Substitutions in a minibinder for a radical SAM family protein

The target was a radical SAM family protein from Actinophytocola oryzae.

Target sequence: MRNLSALGVRSIKLSGGEPTVRGDLPEIIHTIHDHGMHTVTTTNGIRIRPAVLDATERCGAEFKFSIHRPDRTNDDVLGIRSFDLIRANMATCVERGIRFGINSVVTADVTQLMAPMARFASVHGARKISFIP

Starting binder: GIIITLPDGSLVIVFDPNPDGSGRPPLIVYFPAGVVPTDDDVAEIIRELRRLAEDDRRRRRRRRRRRRR

Here is the predicted structure of the unmutated complex.
């Protein structure tokens, strides 16, 4: 960790599976912070344990939520009823001063969703939205 | 909004709805190098964000008027 910072590494992106279910995620966030680096945790945004929220807030870290539609039809994309939970977690982040961004998958046949998704990101206080293939 | 093309071919839109620092914070809209938005797509995104910012300002003005009365 110290050697990564000395090499100019500024940010660690945690992804793969669902990082927020890791029991040691708060410790990982703190360790990255102690080495002068920034954590971005990629998550579906459905359930975020208090310890993860606490570590993220204390370390000035952030989340990246995977959201693909600006309404409850997002549940059809994810295959689970989750949209209200994701919105509640975004609201919690805003309330606690935790920054977050959005990753949204956009294919050629749904490019008309980019403007509504950008509006959605702004309405909910996201700092970034990334449109990925 | 400010539009920036990065050396790797990615595109960034920086939209600040409230340059005076009030209200909503700036939003970064990012397209990785493999994604190619059209000029029309970019214009529509900017229009929607501007419309949202204008709607927010109107709502704030209405709340002030109700409190004053």
């Amino acid at each position: 960790m110290r050697n990564l910072s000395a090499l100019g590494v500024r940010s660690i992106k945690l992804s793969g599976g669902e990082p927020t279910v890791r029991g040691d995620l708060p410790e990982i966030i703190h360790t990255i912070h102690d080495h002068g680096m920034h954590t971005v945790t990629t998550t579906n945004g459905i359930r975020i344990r208090p310890a993860v929220l606490d570590a993220t807030e204390r370390c000035g870290a952030e989340f990246k939520f995977s959201i693909h539609r600006p309404d409850r039809t997002n549940d059809d994309v994810l295959g689970i009823r989750s949209f209200d939970l994701i919105r509640a977690n975004m609201a919690t982040c805003v309330e606690r001063g935790i920054r977050f961004g959005i990753n949204s998958v956009v294919t050629a046949d749904v490019t008309q969703l980019m403007a509504p998704m950008a509006r959605f990101a702004s309405v909910h206080g996201a700092r970034k939205i990334s449109f990925i293939p | 909004g400010i539009i920036i093309t990065l050396p790797d071919g990615s595109l960034v839109i920086v939209f600040d709805p409230n340059p005076d620092g009030s209200g909503r914070p700036p939003l970064i809209v990012y397209f990785p190098a493999g994604v190619v938005p059209t000029d029309d797509d970019v214009a529509e995104i900017i229009r929607e964000l501007r419309r949202l910012a204008e709607d927010d300002r109107r709502r704030r003005r209405r709340r002030r008027r109700r409190r004053r009365r």

All structures and outcomes below are predictions from a structural model, plausible but untested by experiment.

1. The first mutant combined I28Y, Y30R and I45M. In the binder's third strand, I28 made backbone hydrogen bonds with target R127 and I129, and Y30 with I129 and F131; helical I45 touched target M114 and A115. The mutant ranked far lower than the starting design, which remained the current lead. No reliable complex was predicted, leaving the responsible substitution unknown.

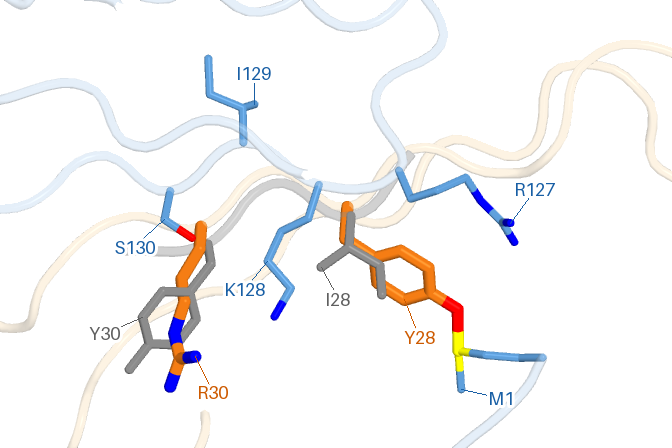
Binder Y30R and I28Y near target R127 to S130, with old side chains gray, new ones orange and target residues blue. The close-ups each come from a single predicted structure, whose polar contacts are dashed; only those that persist from model to model count as bonds in the text.

2. Next came I28T and D55E. Besides its backbone bonds, I28 leaned on target K128, while helical D55 formed a salt bridge with target R119. This mutant ranked higher and became the current lead. The contacts were unchanged and so did not explain the gain. Threonine may suit a strand beside a charged lysine, and glutamate may reach the arginine more easily, but neither was tested alone.

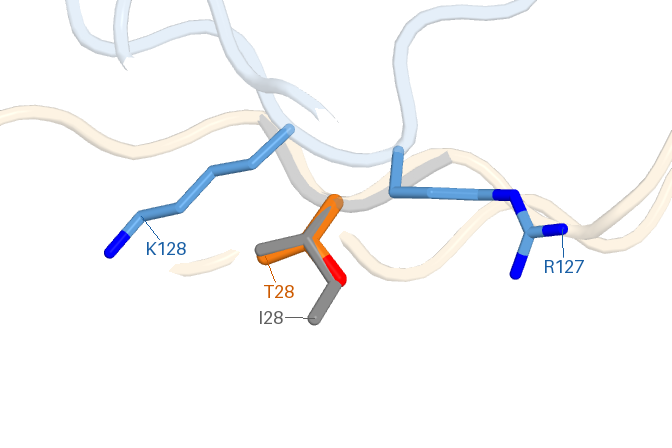
Binder I28T beside target R127 and K128.

3. L27W, I45V and E48D were made together. Strand residue L27 nestled among target A121 and R127 to I129, I45 met target M114 and A115, and helical E48 paired with target R119. The calculation strongly disfavored the mutant, which was discarded. Its placement was uncertain; tryptophan may have been too bulky, or the shorter helix side chains may have fallen short of their partners.

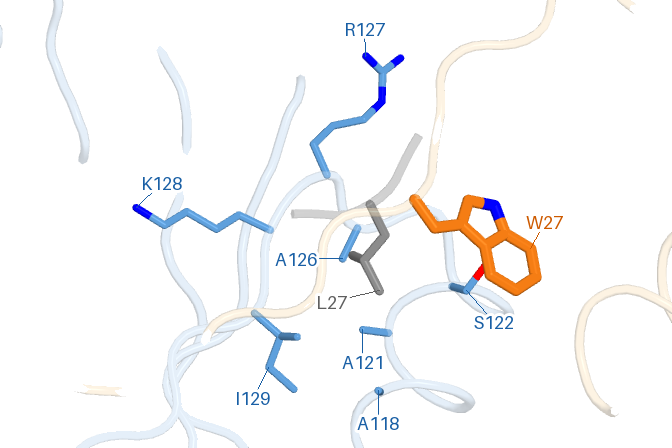
Binder L27W, overlaid on the earlier pose, among target A121, S122 and R127 to I129.

4. This mutant carried V29F, Y30R and L52Y. In the strand, V29 contacted target I129 and F131, and Y30 lay against target K128 and S130; helical L52 touched target R119, S122 and V123. It came out far behind in the prediction and was dropped. No dependable binding mode emerged. Arginine near K128 could be repelled, and either new ring could crowd the interface.

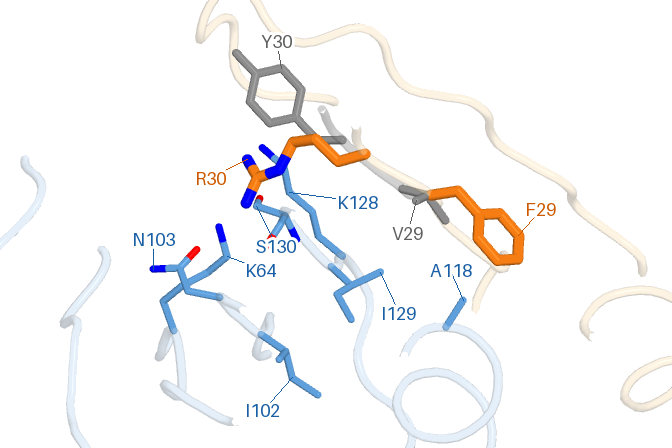
Binder Y30R and V29F, overlaid on the earlier pose, near target A118 and K128 to S130.

5. P26L replaced a loop proline that only grazed target A126 and R127, and D41P a helix residue resting on target M114. The pair was predicted to be very harmful and was not kept. The model could not settle on a complex, possibly because moving prolines altered the binder's own loop and helix.

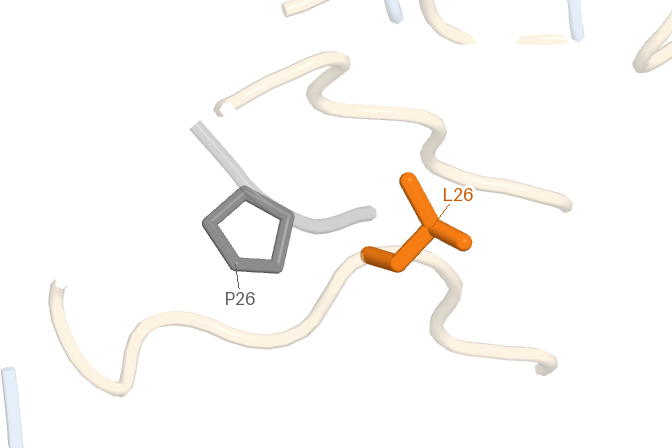
Binder P26L, overlaid on the earlier pose, with no target residue close enough to draw.

6. P25I, V29L and F31Y altered a loop contact with target R127, a strand contact with target I129 and F131, and another with target M114 and F131, respectively. The mutant ranked far lower and was set aside. It had no trustworthy pose. A reshaped side chain or an added hydroxyl might fit this nonpolar patch poorly.

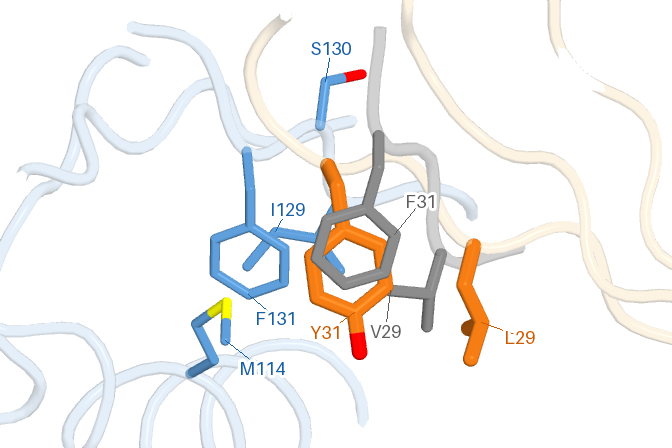
Binder V29L and F31Y, overlaid on the earlier pose, near target M114, I129 and F131.

7. R24K, V29K and L52V followed. Loop residue R24 hydrogen-bonded to the backbone of target S122 and V123, both also touched by L52, while V29 sat against target I129 and F131. The mutant was strongly disfavored, so the current lead stood. Docking was unresolved, with a lysine charge against nonpolar side chains one plausible cause.

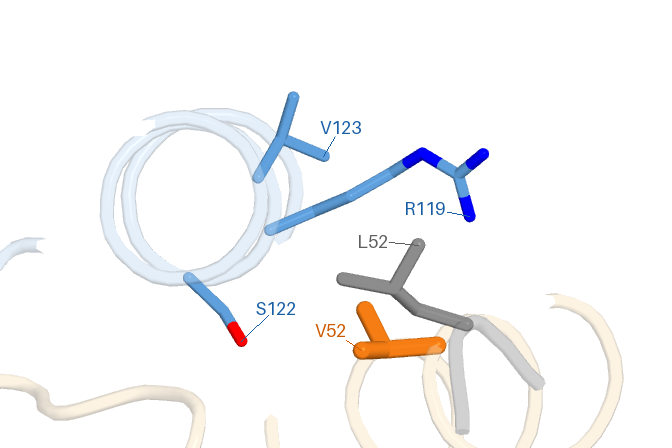
Binder L52V, overlaid on the earlier pose, beside target R119, S122 and V123.

8. Two helix residues were replaced in E44M and L52M. E44 had touched target A115, and L52 target R119, S122 and V123. The mutant was predicted to bind more weakly and was not retained. M44 still met A115, but M52 contacted only R119. Giving up S122 and V123 with nothing in return may have mattered, as may losing the charge of E44.

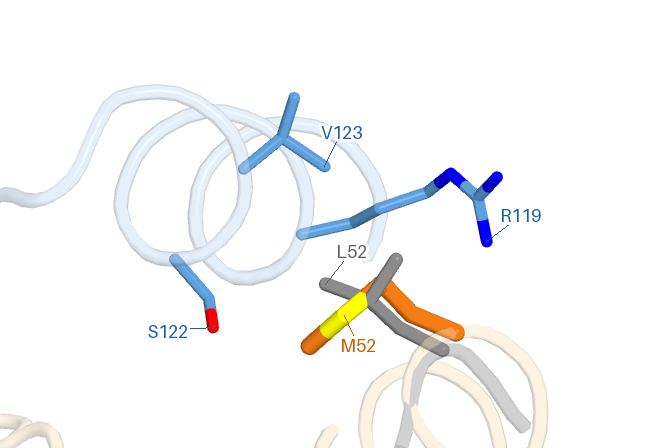
Binder L52M near target R119, S122 and V123.

9. The next mutant joined T28R, V35T and L49E. T28 paired with the target strand beside K128, loop residue V35 touched target P133, and helical L49 covered target A118. It fell far behind in the prediction and was abandoned. No convincing complex formed. Glutamate against a nonpolar alanine, or arginine among the target's positive charges, could have been costly.

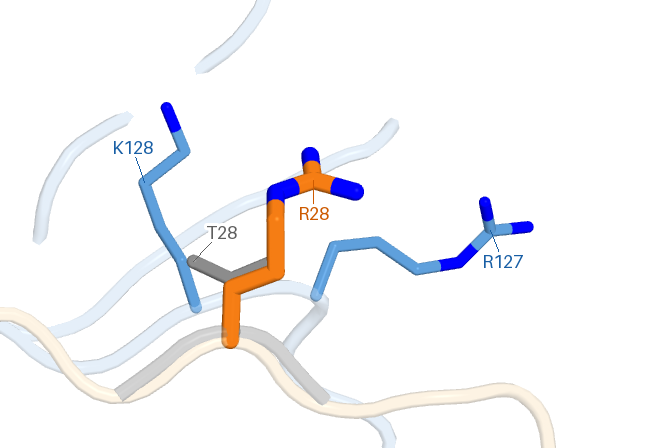
Binder T28R beside target R127 and K128.

10. P25K and L52W changed the proline against target R127 and the leucine against target R119, S122 and V123. This mutant ranked much lower and was rejected. K25 still touched R127, while W52 contacted R119 and V123 and hydrogen-bonded to S122. However, binder R24 lost its hydrogen bond and packing with V123. The large ring may have displaced it, and lysine beside R127 may have added repulsion.

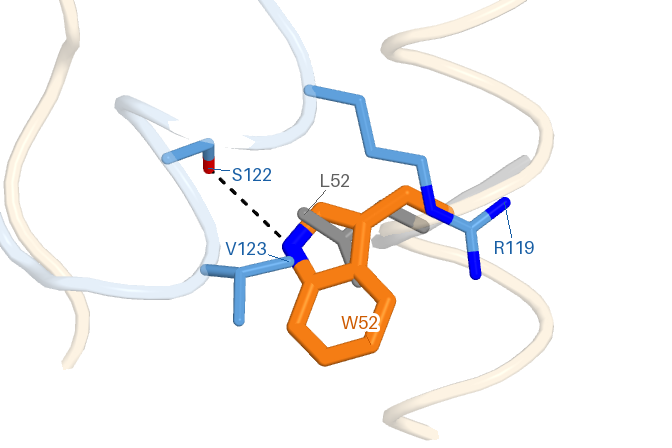
Binder L52W near target R119, S122 and V123.

11. F31N, E44Q and E48L involved the ring against target M114 and F131 and the glutamates against target A115, of which E48 also bridged to target R119. The combination was predicted to be severely harmful and went no further. Its pose was indeterminate, but it had removed both an aromatic contact and a salt-bridging charge, either of which could matter.

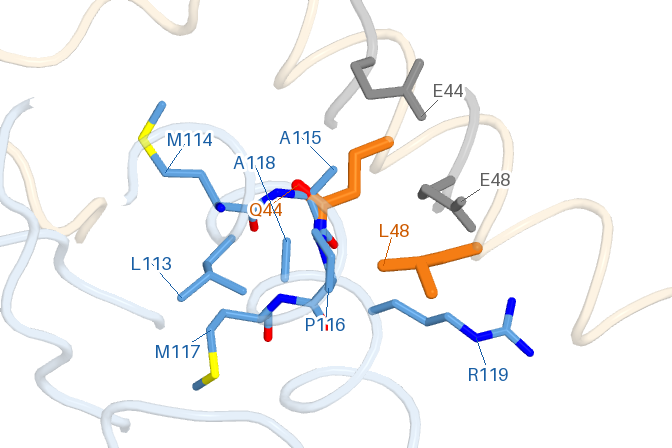
Binder E48L and E44Q, overlaid on the earlier pose, along target M114 to R119.

12. R24H, D41E and E55D were then combined. R24 bonded to the backbone of target S122 and V123, D41 touched target M114, and E55 paired with target R119. The calculation heavily disfavored this mutant, leaving the current lead in place. There was no credible pose to interpret. Aspartate at 55 had been tolerated in the starting design, which cast more suspicion on the other two substitutions.

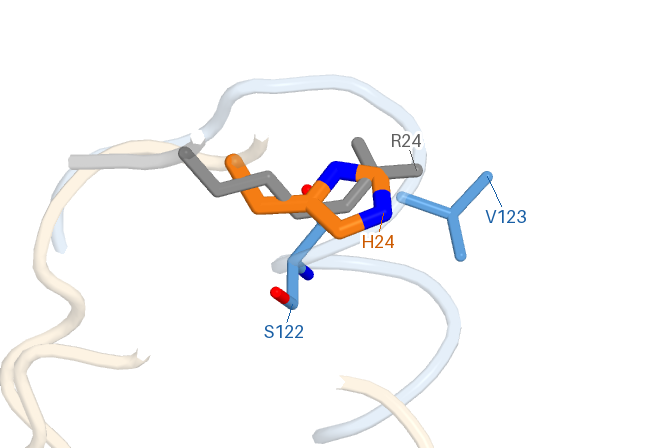
Binder R24H beside target S122 and V123.

13. L27F, V29A and Y30R all lay in the strand, where L27 reached target A121 and R127 to I129, V29 met I129 and F131, and Y30 met K128 and S130. The mutant ranked far lower and was not adopted. It could not be placed with confidence, like both earlier mutants containing Y30R, although that substitution was never isolated.

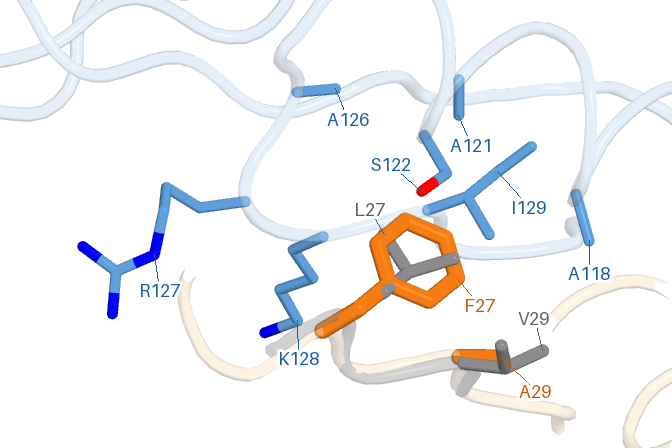
Binder L27F and V29A near target A118, A121 and R127 to I129.

14. P25D, L27W and L52I replaced residues touching, in turn, target R127, the site around target A121 and I129, and target R119, S122 and V123. The mutant came out far behind in the prediction and was discarded. The complex was again ill-defined, consistent with, but not proof of, too little room for a ring at binder position 27.

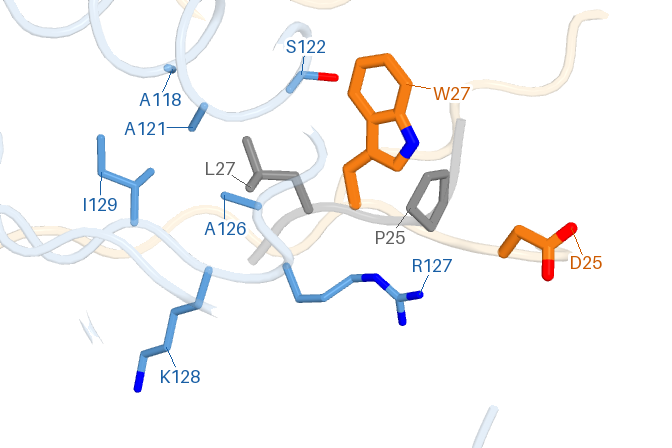
Binder L27W and P25D, overlaid on the earlier pose, near target A121 and A126 to I129.

15. Y30M and E48Y changed the tyrosine over target K128 and S130 and the glutamate contacting target A115 and R119. Predicted binding was much weaker, and the current lead was retained. M30 preserved the packing and backbone bonds, whereas Y48 merely lay against R119, without the salt bridge or the A115 contact. The missing charge pair was a likely cause, though the tyrosine ring at 30 may also have mattered.

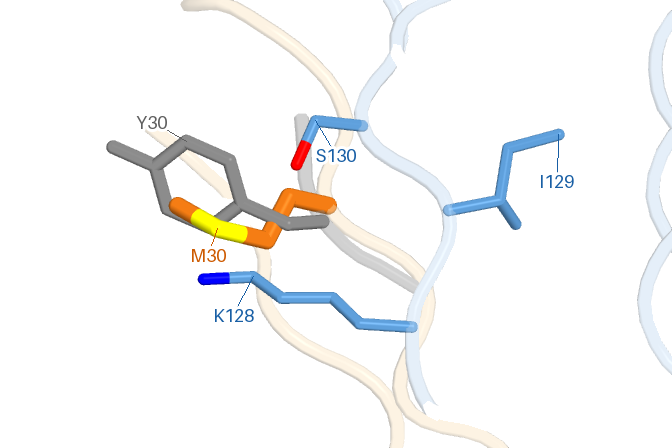
Binder Y30M beside target K128, I129 and S130.

16. R24L, D41Q and L52A were introduced together. R24 had bonded to the backbone of target S122 and V123, D41 had touched target M114, and L52 had met target R119, S122 and V123. The mutant was predicted to bind more tightly and became the current lead. L24 packed against S122 and V123, Q41 kept M114 and added a hydrogen bond to target T111, and A52 touched only R119. Binder P25 gained target G125 and L27 gained S122 and A126, while T28 lost its K128 contact. Alanine may have let the loop and strand settle closer, with L24 covering the vacated surface, but no single substitution could be credited.

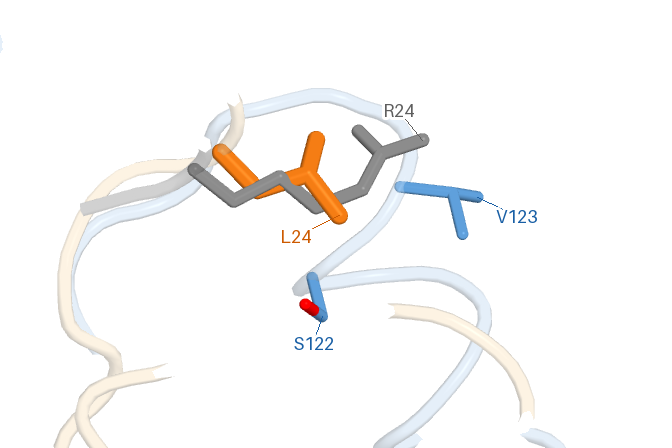
Binder R24L beside target S122 and V123.

17. P25L, P37Y and I45L altered a proline against target G125 and R127, a loop proline scarcely reaching target M114, and the isoleucine on target M114 and A115. The mutant was strongly disfavored and was not carried forward. No secure pose was found. Losing the prolines may have loosened the loops, or leucine may have fitted the helix contact poorly.

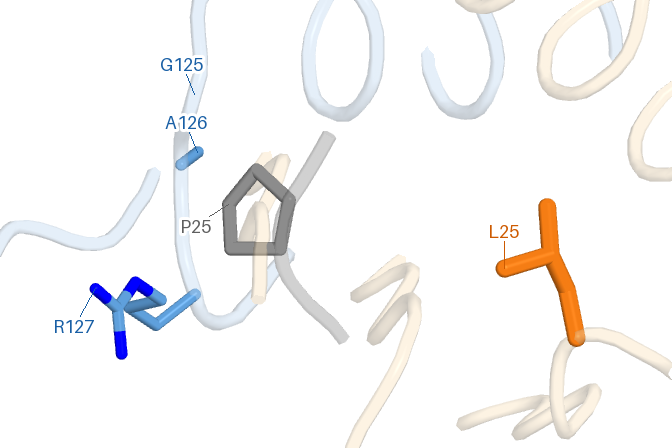
Binder P25L, overlaid on the earlier pose, near target G125, A126 and R127.

The best design was mutant 16, carrying R24L, I28T, D41Q, L52A and D55E. It ranked far higher than the starting design, and its interface was predicted with confidence.

Final binder: GIIITLPDGSLVIVFDPNPDGSGLPPLTVYFPAGVVPTDDQVAEIIRELRRAAEEDRRRRRRRRRRRRR

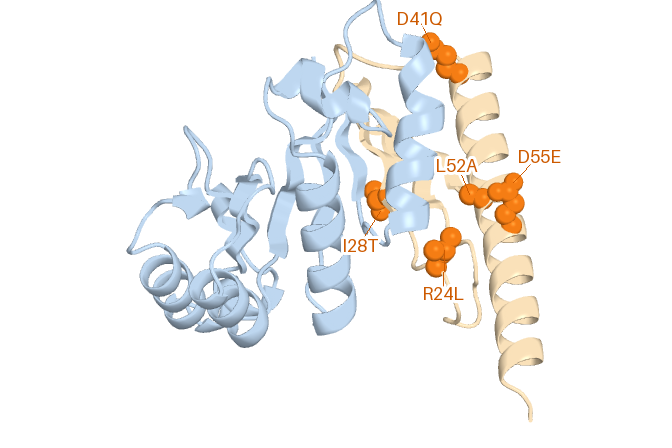
The final complex, with the target pale blue, the binder pale orange and side chains differing from the start as orange spheres.

For this target, the predictions favored a binder strand paired through the backbone of T28 and Y30 with target R127, I129 and F131. Nonpolar L27, V29 and F31 covered target A121, I129, F131 and M114. From the binder helix, I45 and L49 met target M114, A115 and A118, acidic E48 and E55 paired with target R119, and polar Q41 reached target T111. The calculation also favored leucine at binder position 24, against target S122 and V123, together with a small alanine at 52.

The mutants disfavored by the predictions included those with rings at binder positions 27 or 52, positive charges near target R127 and K128, or polar groups on the nonpolar contacts. Every mutant that replaced P25, V29, Y30, F31, I45 or E48 also ranked far lower. Because substitutions were always combined, these are patterns to avoid rather than established effects of single residues.